# Side-chain edits in an antibody Fv against a DUF6883 protein

The target is a DUF6883 domain-containing protein from Selenomonas, possibly just one domain of it.

Target sequence: MTLEIRGYGIAVFPKEKLTQYALNPAKDKHKAEAFYSALGYQIQDAEELMRNVSLHINDFAAVEKPDNGYGKRFQIRMALTGKNGKTANVMTAWIQDKDTEVVRLISIYVTR

Starting antibody Fv: VH: QVQLVQSGAEVKKPGASVKVSCKASGYNFDELLIHWVRQAPGQGLEWMGRIMFKYGNTKYAPRLQDRVTMTRDTSTSTVYMELSSLRSEDTAVYYCARLPTTSKVYWGQGTTVTVSS VL: DVVMTQSPLSLPVTLGQPASISCKSSQSVERPSGKANLNWFQQRPGQSPRRLIYEASNRDSGVPDRFSGSGSGTDFTLKISRVEAEDVGVYYCMQNEFAPYTFGQGTRLEIK

Backbone model:
């Protein structure tokens, strides 16, 4: 999936980041349980979560991180309402690699 | 060693179409964006749009969106810009470019398109 | 569309003297993080454009330190501390905060 992030252009949000990691309790039990308890998302809901992120990401400010020499990094913290009707904060971390214009997702998780 | 090499000059009549190629070399292009920018004689630069090489998704300038089409061929590392219903105002040098925010910018050599009766 | 307005459009300069070029945008070109998506390009006679400045004030690799950029919001300036013969050409500001990306009209710098 691709989406537009204001000020950063096109971003790649691969479904595999959710199905293989963030929503997969076999890989990261704490992250997967936090998504379910906070927002009602499970591994089969990956596309629904991606759509919710895509719809709202430009409502929230990006915070740039210090350059570590491998690319431009930033985070966007979003208040999202999940499929269970609850609202929780979701952090997304992004990188624009030195040799590409395209932004890609590093990590996504529920946060306080 | 990144290079963007464009196809040669074109002379067209009003109402025709032109298709300019841009071959990228010296890099893995999976997440590459290629922009197209044109410059009429004695005029400034006009951004026409961009294409993401890996997925082929595009964004066009609204002024041109009904006449411009950008495509790519992953097997040859080449992008194409096609402009239809040509007018004399479309006479310009057409550039393909990489325009990353913080890393090195690369431009093709330019392709002159002349539209005349 | 964001309109970029440059002044002056023609800039004759004596060798060794400073030069200053203004660029004004019709709306703010700052990312939510506060950095401006404002670029300066140089086009020497018969050549493709070359970026000098990105994010309003950062010099691109290999750009001499006599070039500097400043500004925020809607008002930006490119300065050349001491003009050299190789600086002859046309200078463009460009915003990439909003699609379509837009350029100023250009400022022709000439040695008088």
């Amino acid at each position: 999936m691709t989406l537009e992030i204001r000020g950063y252009g096109i971003a790649v949000f691969p479904k595999e980041k959710l199905t293989q990691y963030a929503l997969n309790p076999a890989k990261d039990k704490h992250k997967a349980e936090a998504f379910y308890s906070a927002l009602g998302y499970q591994i089969q809901d990956a596309e629904e979560l991606m759509r919710n992120v895509s719809l709202h990401i430009n409502d929230f400010a990006a915070v740039e991180k210090p350059d570590n020499g491998y690319g431009k990094r930033f985070q966007i913290r979003m208040a999202l309402t999940g499929k269970n009707g609850k609202t929780a904060n979701v952090m997304t971390a992004w990188i624009q690699d030195k040799d590409t214009e395209v932004v890609r997702l590093i990590s996504i998780y529920v946060t306080r | 060693q990144v290079q963007l090499v464009q196809s040669g000059a074109e002379v067209k009549k009003p109402g025709a179409s032109v298709k300019v190629s841009c071959k990228a070399s010296g890099y893995n292009f999976d997440e590459l964006l290629i922009h197209w920018v044109r410059q009429a004689p004695g005029q400034g630069l006009e951004w026409m749009g961009r294409i993401m090489f890996k997925y082929g998704n595009t964004k066009y300038a609204p002024r041109l969106q009904d006449r411009v089409t950008m495509t790519r061929d992953t097997s040859t590392s080449t992008v194409y810009m096609e402009l239809s219903s040509l007018r004399s105002e479309d006479t310009a040098v057409y550039y393909c470019a990489r325009l990353p925010t913080t890393s090195k910018v690369y431009w093709g050599q330019g392709t002159t398109v002349t539209v005349s009766s | 569309d964001v309109v970029m307005t440059q002044s002056p459009l023609s800039l004759p300069v004596t060798l060794g003297q400073p030069a200053s070029i203004s660029c004004k945008s019709s709306q703010s070109v700052e990312r939510p993080s506060g950095k401006a998506n404002l670029n300066w390009f140089q086009q020497r006679p018969g050549q493709s454009p070359r970026r000098l400045i990105y994010e309003a004030s950062n010099r691109d690799s290999g750009v001499p330190d006599r070039f500097s950029g400043s500004g925020s919001g809607t008002d930006f300036t490119l300065k050349i501390s001491r003009v050299e013969a190789e600086d002859v050409g046309v200078y463009y500001c460009m915003q990439n905060e909003f699609a379509p990306y837009t350029f100023g009209q250009g400022t022709r710098l000439e040695i008088k």

Binder residues carry the prefix H: (heavy chain) or L: (light chain), and target residues have none. Numbering is sequential along each chain. All structures and binding outcomes here are computed predictions, untested by experiment.

The site combines strands and loops. The heavy chain covers hydrophobic Ile10 and Val102 and meets an acidic loop containing Asp97, Asp99 and Glu101. The light chain faces Arg6, Gly7 and Tyr8, along with the oppositely charged Glu64 and Lys72.

Each variant is built from and compared with the parent sequence, the highest-ranked design up to that point.

## H:Tyr27Asn

By the model's reckoning, the H:Tyr27Asn variant binds about as well as the parent sequence. This CDR-H1 tyrosine only grazes Asp99, and asparagine makes no lasting target contact, so there seems little to lose. Tyrosine stays.

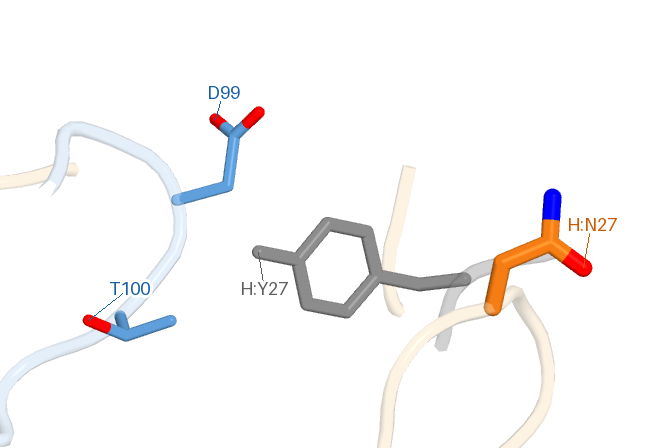
H:Tyr27Asn beside Asp99 and Thr100, with the old side chain gray, the new one orange and target residues blue. Only one of the repeated predictions is pictured each time, with dashes for its possible hydrogen bonds; the text counts only contacts that most of the models share.

## L:Glu55Trp

The binder bearing L:Glu55Trp is predicted to engage the target less tightly than the parent sequence does. In CDR-L2, glutamate forms a salt bridge with Lys72, though it also lies near the negative Glu64. Tryptophan cannot be placed reliably, so poor accommodation of its large ring is only a possible explanation. The edit is dropped.

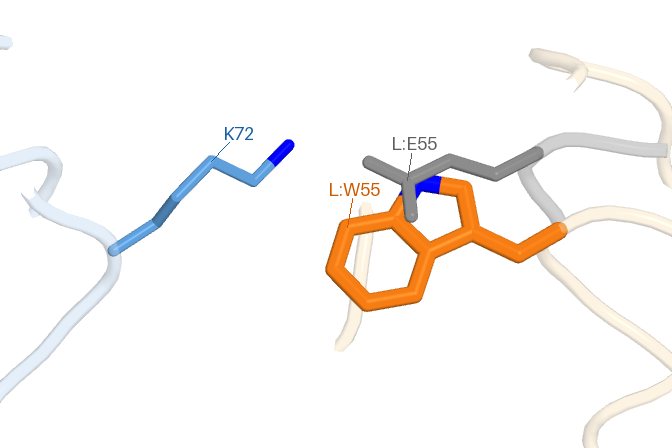
L:Glu55Trp with target Lys72.

## H:Leu33Asp + H:Ser103Asp + L:Pro32Leu

When H:Leu33Asp + H:Ser103Asp + L:Pro32Leu is modeled, the complex is destabilized. In the parent sequence, H:Leu33 rests against Ile10, Glu101 and Val102, H:Ser103 hydrogen-bonds to the Lys98 backbone, and L:Pro32 touches Arg6 and Ala61.

The replacements have uncertain positions. Adding aspartates beside an acidic loop plausibly causes repulsion, but no single edit can be blamed. None is kept.

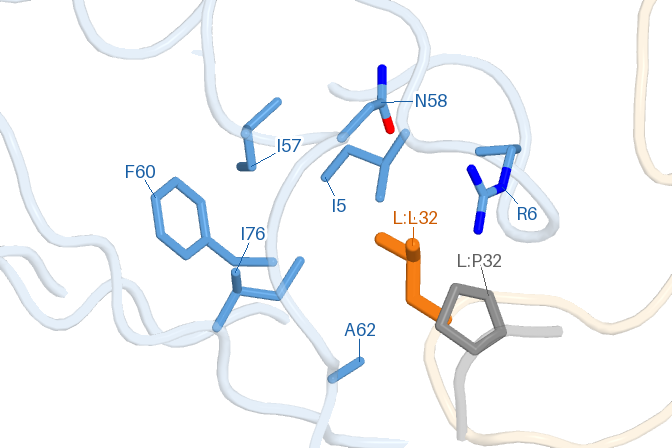
L:Pro32Leu among target residues including Arg6, Phe60 and Ala62.

## L:Glu97Phe

With L:Glu97Phe, the binder is expected to bind the target more readily. This CDR-L3 position gives up a salt bridge with Arg6. Phenylalanine instead lies against Arg6 and Gly7, and its backbone hydrogen-bonds to that of Gly7. Elsewhere, H:Thr101 gains a hydrogen bond to Gln96.

Exposed salt bridges often contribute little because water competes for both charges. A ring covering arginine and the accessible backbone of glycine may be worth more. The edit is carried forward.

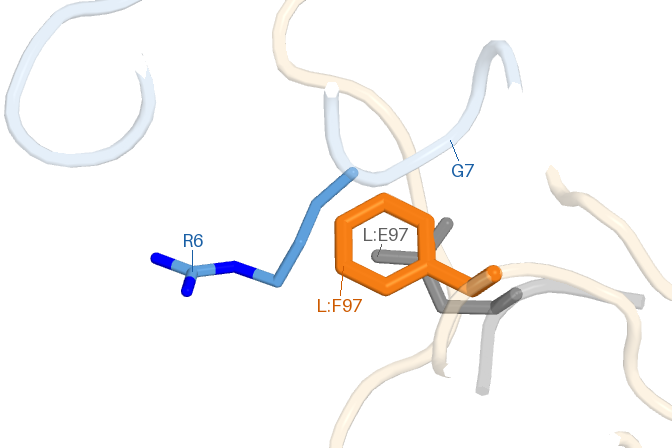
L:Glu97Phe with target Arg6 and Gly7.

## H:Met52Leu + H:Thr101Arg

The H:Met52Leu + H:Thr101Arg variant shows better predicted binding. In CDR-H2, methionine touches Val12 and Val102, whereas leucine settles on Ile10. In CDR-H3, arginine preserves threonine's hydrogen bond to Gln96 and also reaches Tyr8, whose aromatic ring is a suitable partner for its flat, charged end.

H:Ser103 loses its bond to the Lys98 backbone. Lys72 loses its salt bridge with L:Glu55, but also its proximity to the positive L:Arg31. The new packing may outweigh the losses, and both edits are kept.

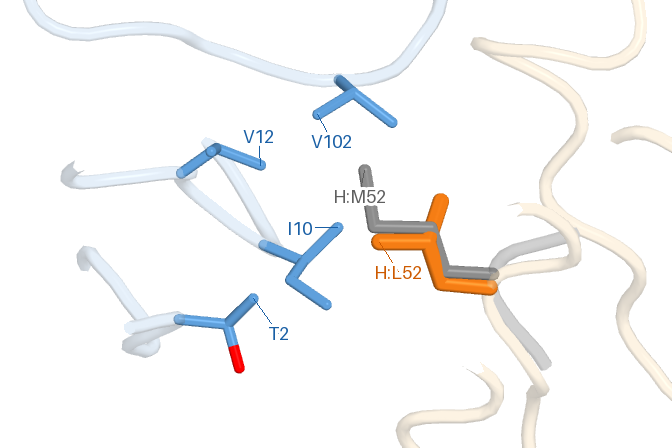
H:Met52Leu with target Thr2, Ile10, Val12 and Val102.

## L:Ser33Asp

L:Ser33Asp is a computed regression from the parent sequence. This CDR-L1 serine hydrogen-bonds to Glu64. Aspartate still touches Glu64 and gains a salt bridge with Lys72, but it replaces a hydrogen-bond donor with a negative charge beside another. That penalty probably exceeds the gain, and serine stays.

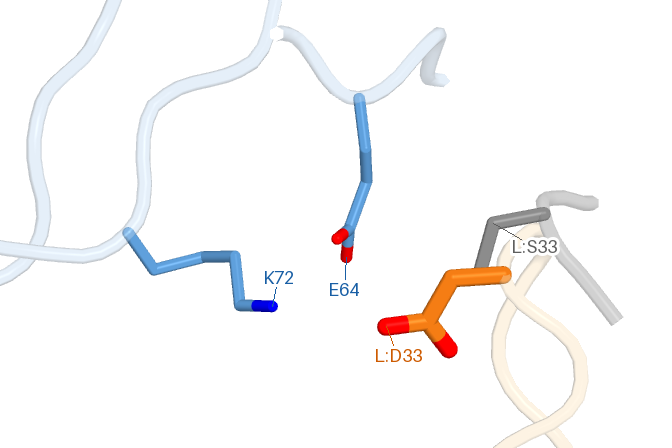
L:Ser33Asp with target Glu64 and Lys72.

## H:Thr102Asp

The model rates the H:Thr102Asp variant about as good a binder as the parent sequence. Threonine, in CDR-H3, only brushes Lys72, while aspartate sits against it and hydrogen-bonds to Gln96. The cost of stripping water from a carboxylate may offset these contacts. The parent sequence is unchanged.

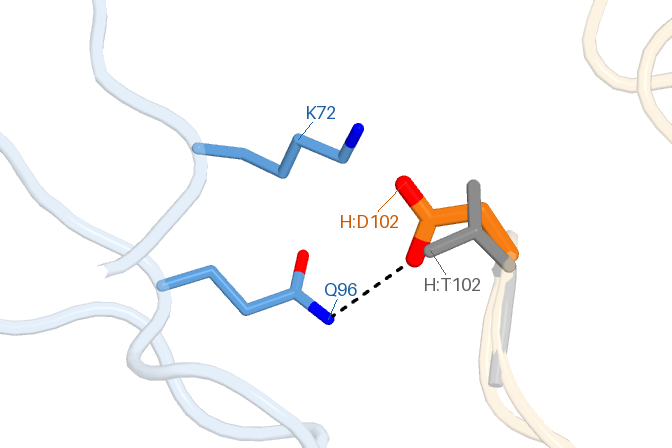
H:Thr102Asp with target Lys72 and Gln96.

## H:Leu33Val

The binder bearing H:Leu33Val is predicted to engage the target more tightly than the parent sequence does. Leucine in CDR-H1 contacts Ile10 and Glu101. The shorter valine retains only Glu101, while H:Ser103 comes to rest on Asp99.

The contacts do not clearly explain the gain, although a smaller hydrophobic residue might let neighboring loops seat better. Valine is carried forward.

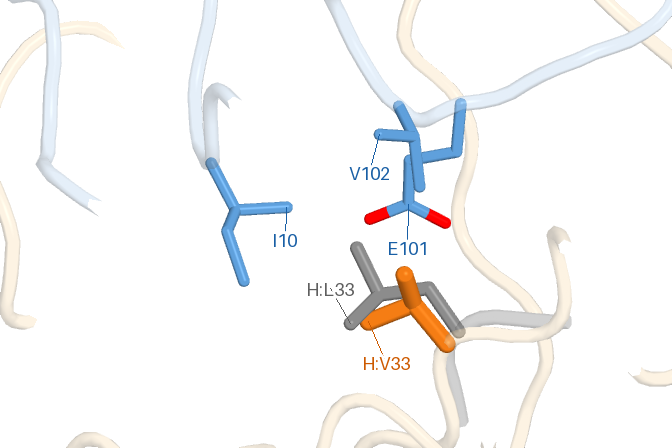
H:Leu33Val with target Ile10, Glu101 and Val102.

## H:Asn57Thr + H:Ser103Arg

Modeling H:Asn57Thr + H:Ser103Arg gives a less stable complex. In CDR-H2, threonine maintains asparagine's contact with Thr2 but loses the hydrogen bond. Arginine exchanges serine's Asp99 contact for packing on Lys98 and a hydrogen bond to its backbone, and H:Tyr55 picks up Val12.

Either the lost Thr2 bond or the bulk of arginine could be responsible. Both edits are dropped.

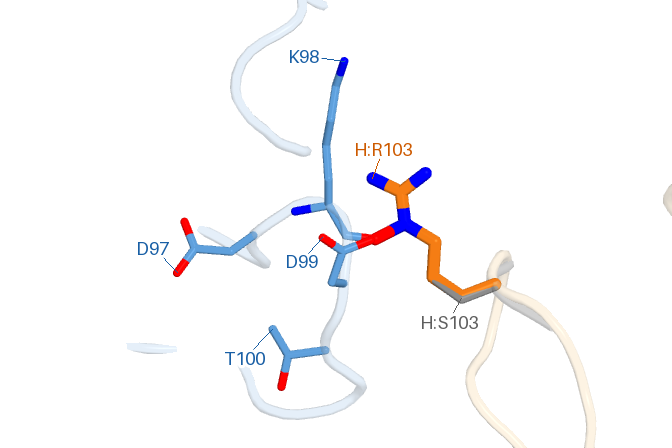
H:Ser103Arg with the target loop from Asp97 to Thr100.

## H:Glu31Leu + H:Arg101Thr

With H:Glu31Leu + H:Arg101Thr, the binder is expected to bind less readily. Leucine keeps the Thr100 contact and removes a negative charge near Asp97. Threonine, however, only skims Lys72 and Gln96, giving up arginine's Tyr8 packing and Gln96 hydrogen bond. Elsewhere, H:Tyr55 meets Val12, and Lys72 again pairs with L:Glu55 and approaches L:Arg31.

Losing arginine is the likelier cause, though the edits are not separated. Neither is kept.

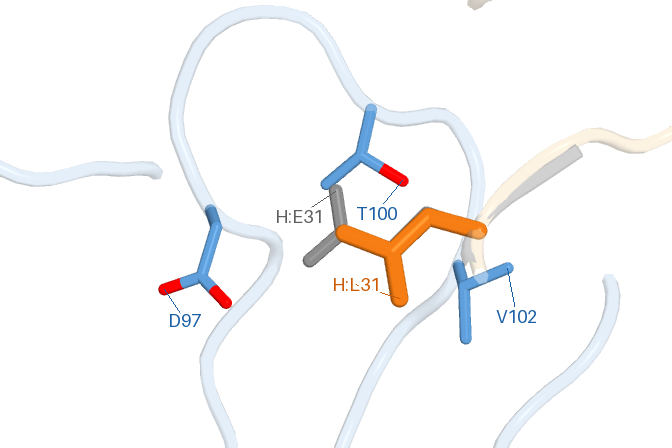
H:Glu31Leu with target Asp97, Thr100 and Val102.

## H:Arg50Phe + H:Arg101Glu + L:Tyr101His

The H:Arg50Phe + H:Arg101Glu + L:Tyr101His variant shows far poorer predicted binding. Phenylalanine retains the Ile10 contact of H:Arg50 but cannot form its salt bridge with Glu4. H:Glu101 pairs with Lys72 in place of the contacts with Tyr8 and Gln96. L:Tyr101 grazes Glu4 and Gly9, and histidine only Glu4.

The salt bridge from L:Lys35 to Glu64 also disappears, and new heavy-chain contacts with Thr100, Val102 and Val12 do not compensate. Removing both arginines from a largely acidic site may explain the large drop. All three edits are discarded.

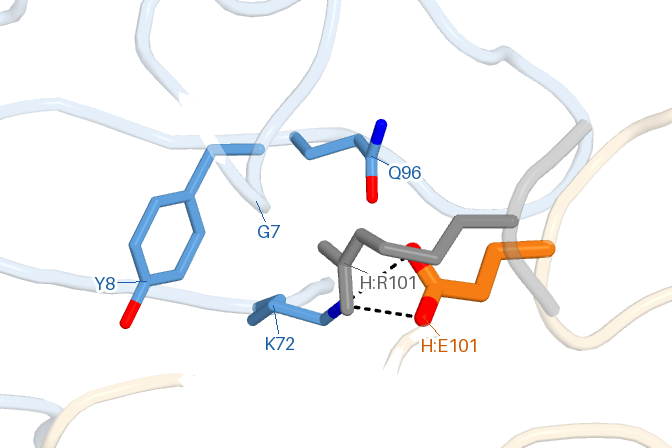
H:Arg101Glu with target Gly7, Tyr8, Lys72 and Gln96.

## H:Thr102Asp + L:Phe98Arg + L:Ala99Ser

H:Thr102Asp + L:Phe98Arg + L:Ala99Ser is a computed improvement on the parent sequence. Where threonine has no persistent contact, H:Asp102 forms a salt bridge with Lys72 and a hydrogen bond to Gln96. L:Arg98 lies against Arg6 as phenylalanine does, despite the like charges. L:Ser99 turns alanine's marginal contact with Glu4 into hydrogen bonding through both backbone and side chain.

H:Thr102Asp alone is neutral in an earlier parent sequence, which suggests that the gain involves the CDR-L3 edits or the changed context. All three are carried forward.

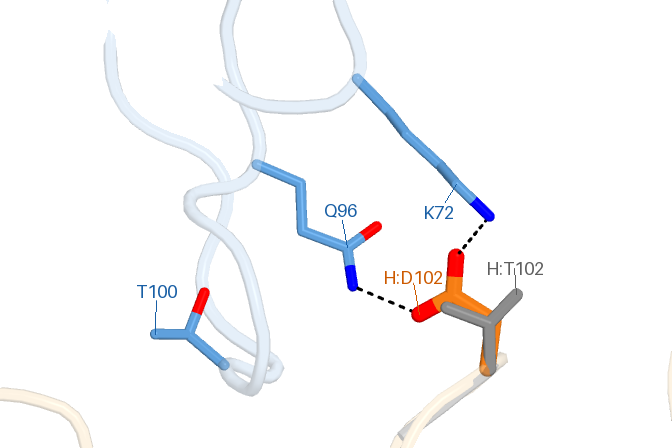
H:Thr102Asp with target Lys72, Gln96 and Thr100.

## L:Arg31Asn

By the model's reckoning, the L:Arg31Asn variant is a weaker binder than the parent sequence. Both side chains cover Gly7 and Tyr8 from CDR-L1, but the short, neutral asparagine cannot form the salt bridge with Glu64. That loss apparently outweighs new contacts from H:Glu31 to Thr100 and Val102. Arginine stays.

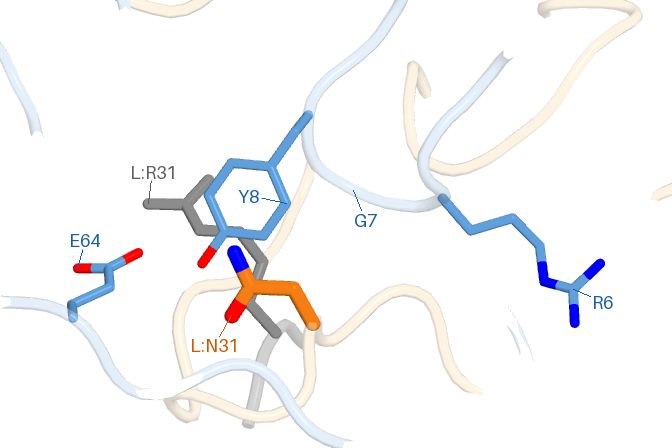
L:Arg31Asn with target Arg6, Gly7, Tyr8 and Glu64.

## L:Pro32Ser

The binder bearing L:Pro32Ser is predicted to hold the target about as tightly as the parent sequence does. Serine keeps proline's contact with Ala61 and adds a hydrogen bond to the Ala62 backbone. Greater loop flexibility may cancel that benefit. Proline is retained.

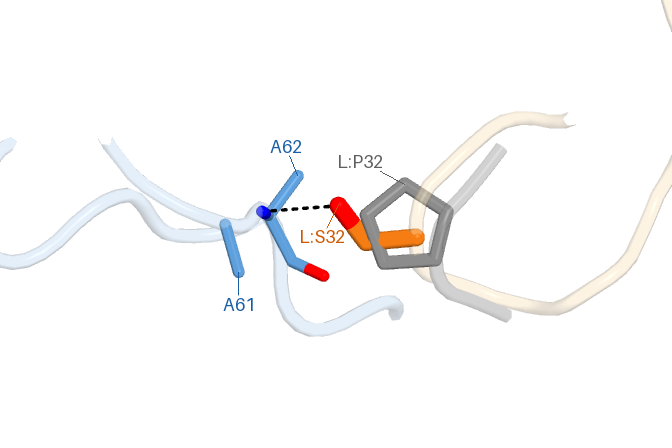
L:Pro32Ser with target Ala61 and Ala62.

## H:Ser103Lys

When H:Ser103Lys is modeled, the complex is destabilized. Serine touches Asp99, while lysine lies against both Lys98 and Asp99 without forming a salt bridge. Confining a long, charged side chain without pairing it may be costly. The variants containing aspartate or arginine here are also consistent with a preference for a small, neutral residue. Serine stays.

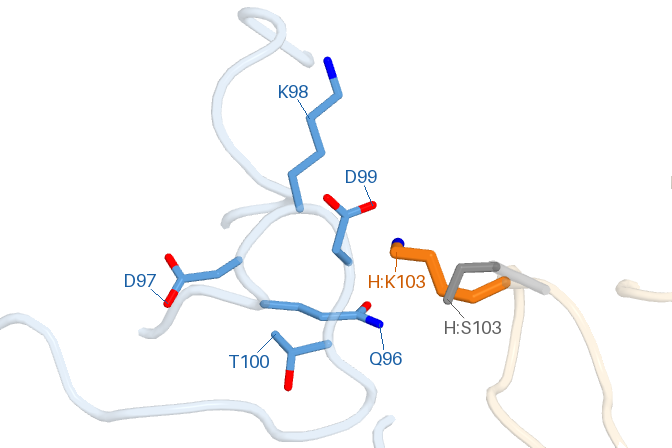
H:Ser103Lys with target residues Gln96 through Thr100.

## H:Val33Gln + H:Tyr55Ala + H:Asp102Pro

With H:Val33Gln + H:Tyr55Ala + H:Asp102Pro, the binder is expected to bind far less readily. In the parent sequence, H:Val33 rests on Glu101, H:Tyr55 brushes Val12, and H:Asp102 bonds to Lys72 and Gln96.

The variant's geometry is too uncertain to interpret. Proline removes the charge and could distort CDR-H3, and glutamine may fit poorly in valine's place, but both ideas are conjecture. None of the edits is kept.

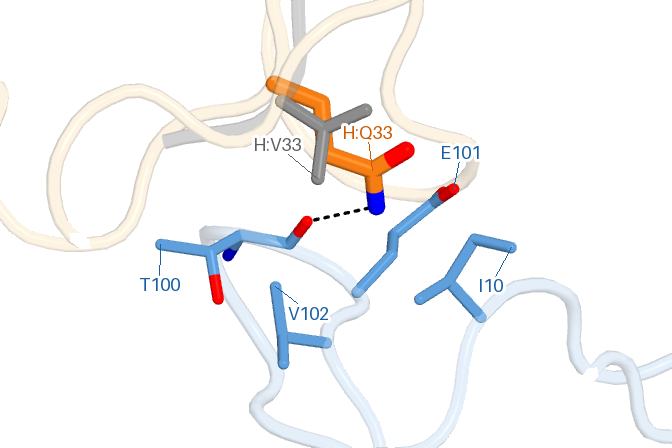
H:Val33Gln with target Ile10, Thr100, Glu101 and Val102.

## The resulting design

The top-ranked variant carries H:Leu33Val + H:Met52Leu + H:Thr101Arg + H:Thr102Asp + L:Glu97Phe + L:Phe98Arg + L:Ala99Ser. Its predicted binding is far better than that of the starting Fv, and its interface is modeled with confidence.

Final sequence: VH: QVQLVQSGAEVKKPGASVKVSCKASGYNFDELVIHWVRQAPGQGLEWMGRILFKYGNTKYAPRLQDRVTMTRDTSTSTVYMELSSLRSEDTAVYYCARLPRDSKVYWGQGTTVTVSS VL: DVVMTQSPLSLPVTLGQPASISCKSSQSVERPSGKANLNWFQQRPGQSPRRLIYEASNRDSGVPDRFSGSGSGTDFTLKISRVEAEDVGVYYCMQNFRSPYTFGQGTRLEIK

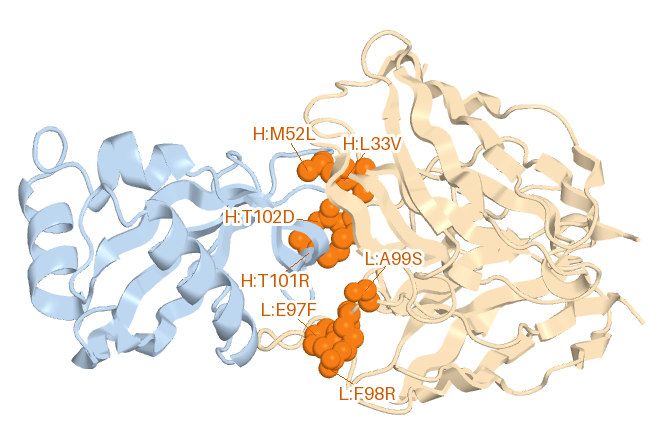
The whole final complex, with the target pale blue, the binder pale orange and side chains that differ from the start as orange spheres.

## What this target wants from a binder

On the light chain, the predictions favor phenylalanine over glutamate at L:97, against Arg6 and Gly7. Around Glu64 they favor positive charges and hydrogen-bond donors, supplied by L:Arg31, L:Ser33 and L:Lys35, although the lysine is never varied.

On the heavy chain, they favor compact residues facing the acidic loop: hydrophobic valine at H:33 and neutral serine at H:103. The unedited H:His35 and H:Arg98 hydrogen-bond to that same loop.

Support for other positions comes only from combined edits. It points to arginine at H:101 for Tyr8 and Gln96, leucine at H:52 for Ile10, aspartate at H:102 for Lys72, and serine at L:99 for Glu4.

The predictions argue against an acid at L:33, tryptophan at L:55, long basic side chains at H:103, and removing H:Arg50 and H:Arg101 together. An added salt bridge or hydrogen bond does not reliably improve predicted binding, so weigh each against the neighboring charges and the contacts it replaces.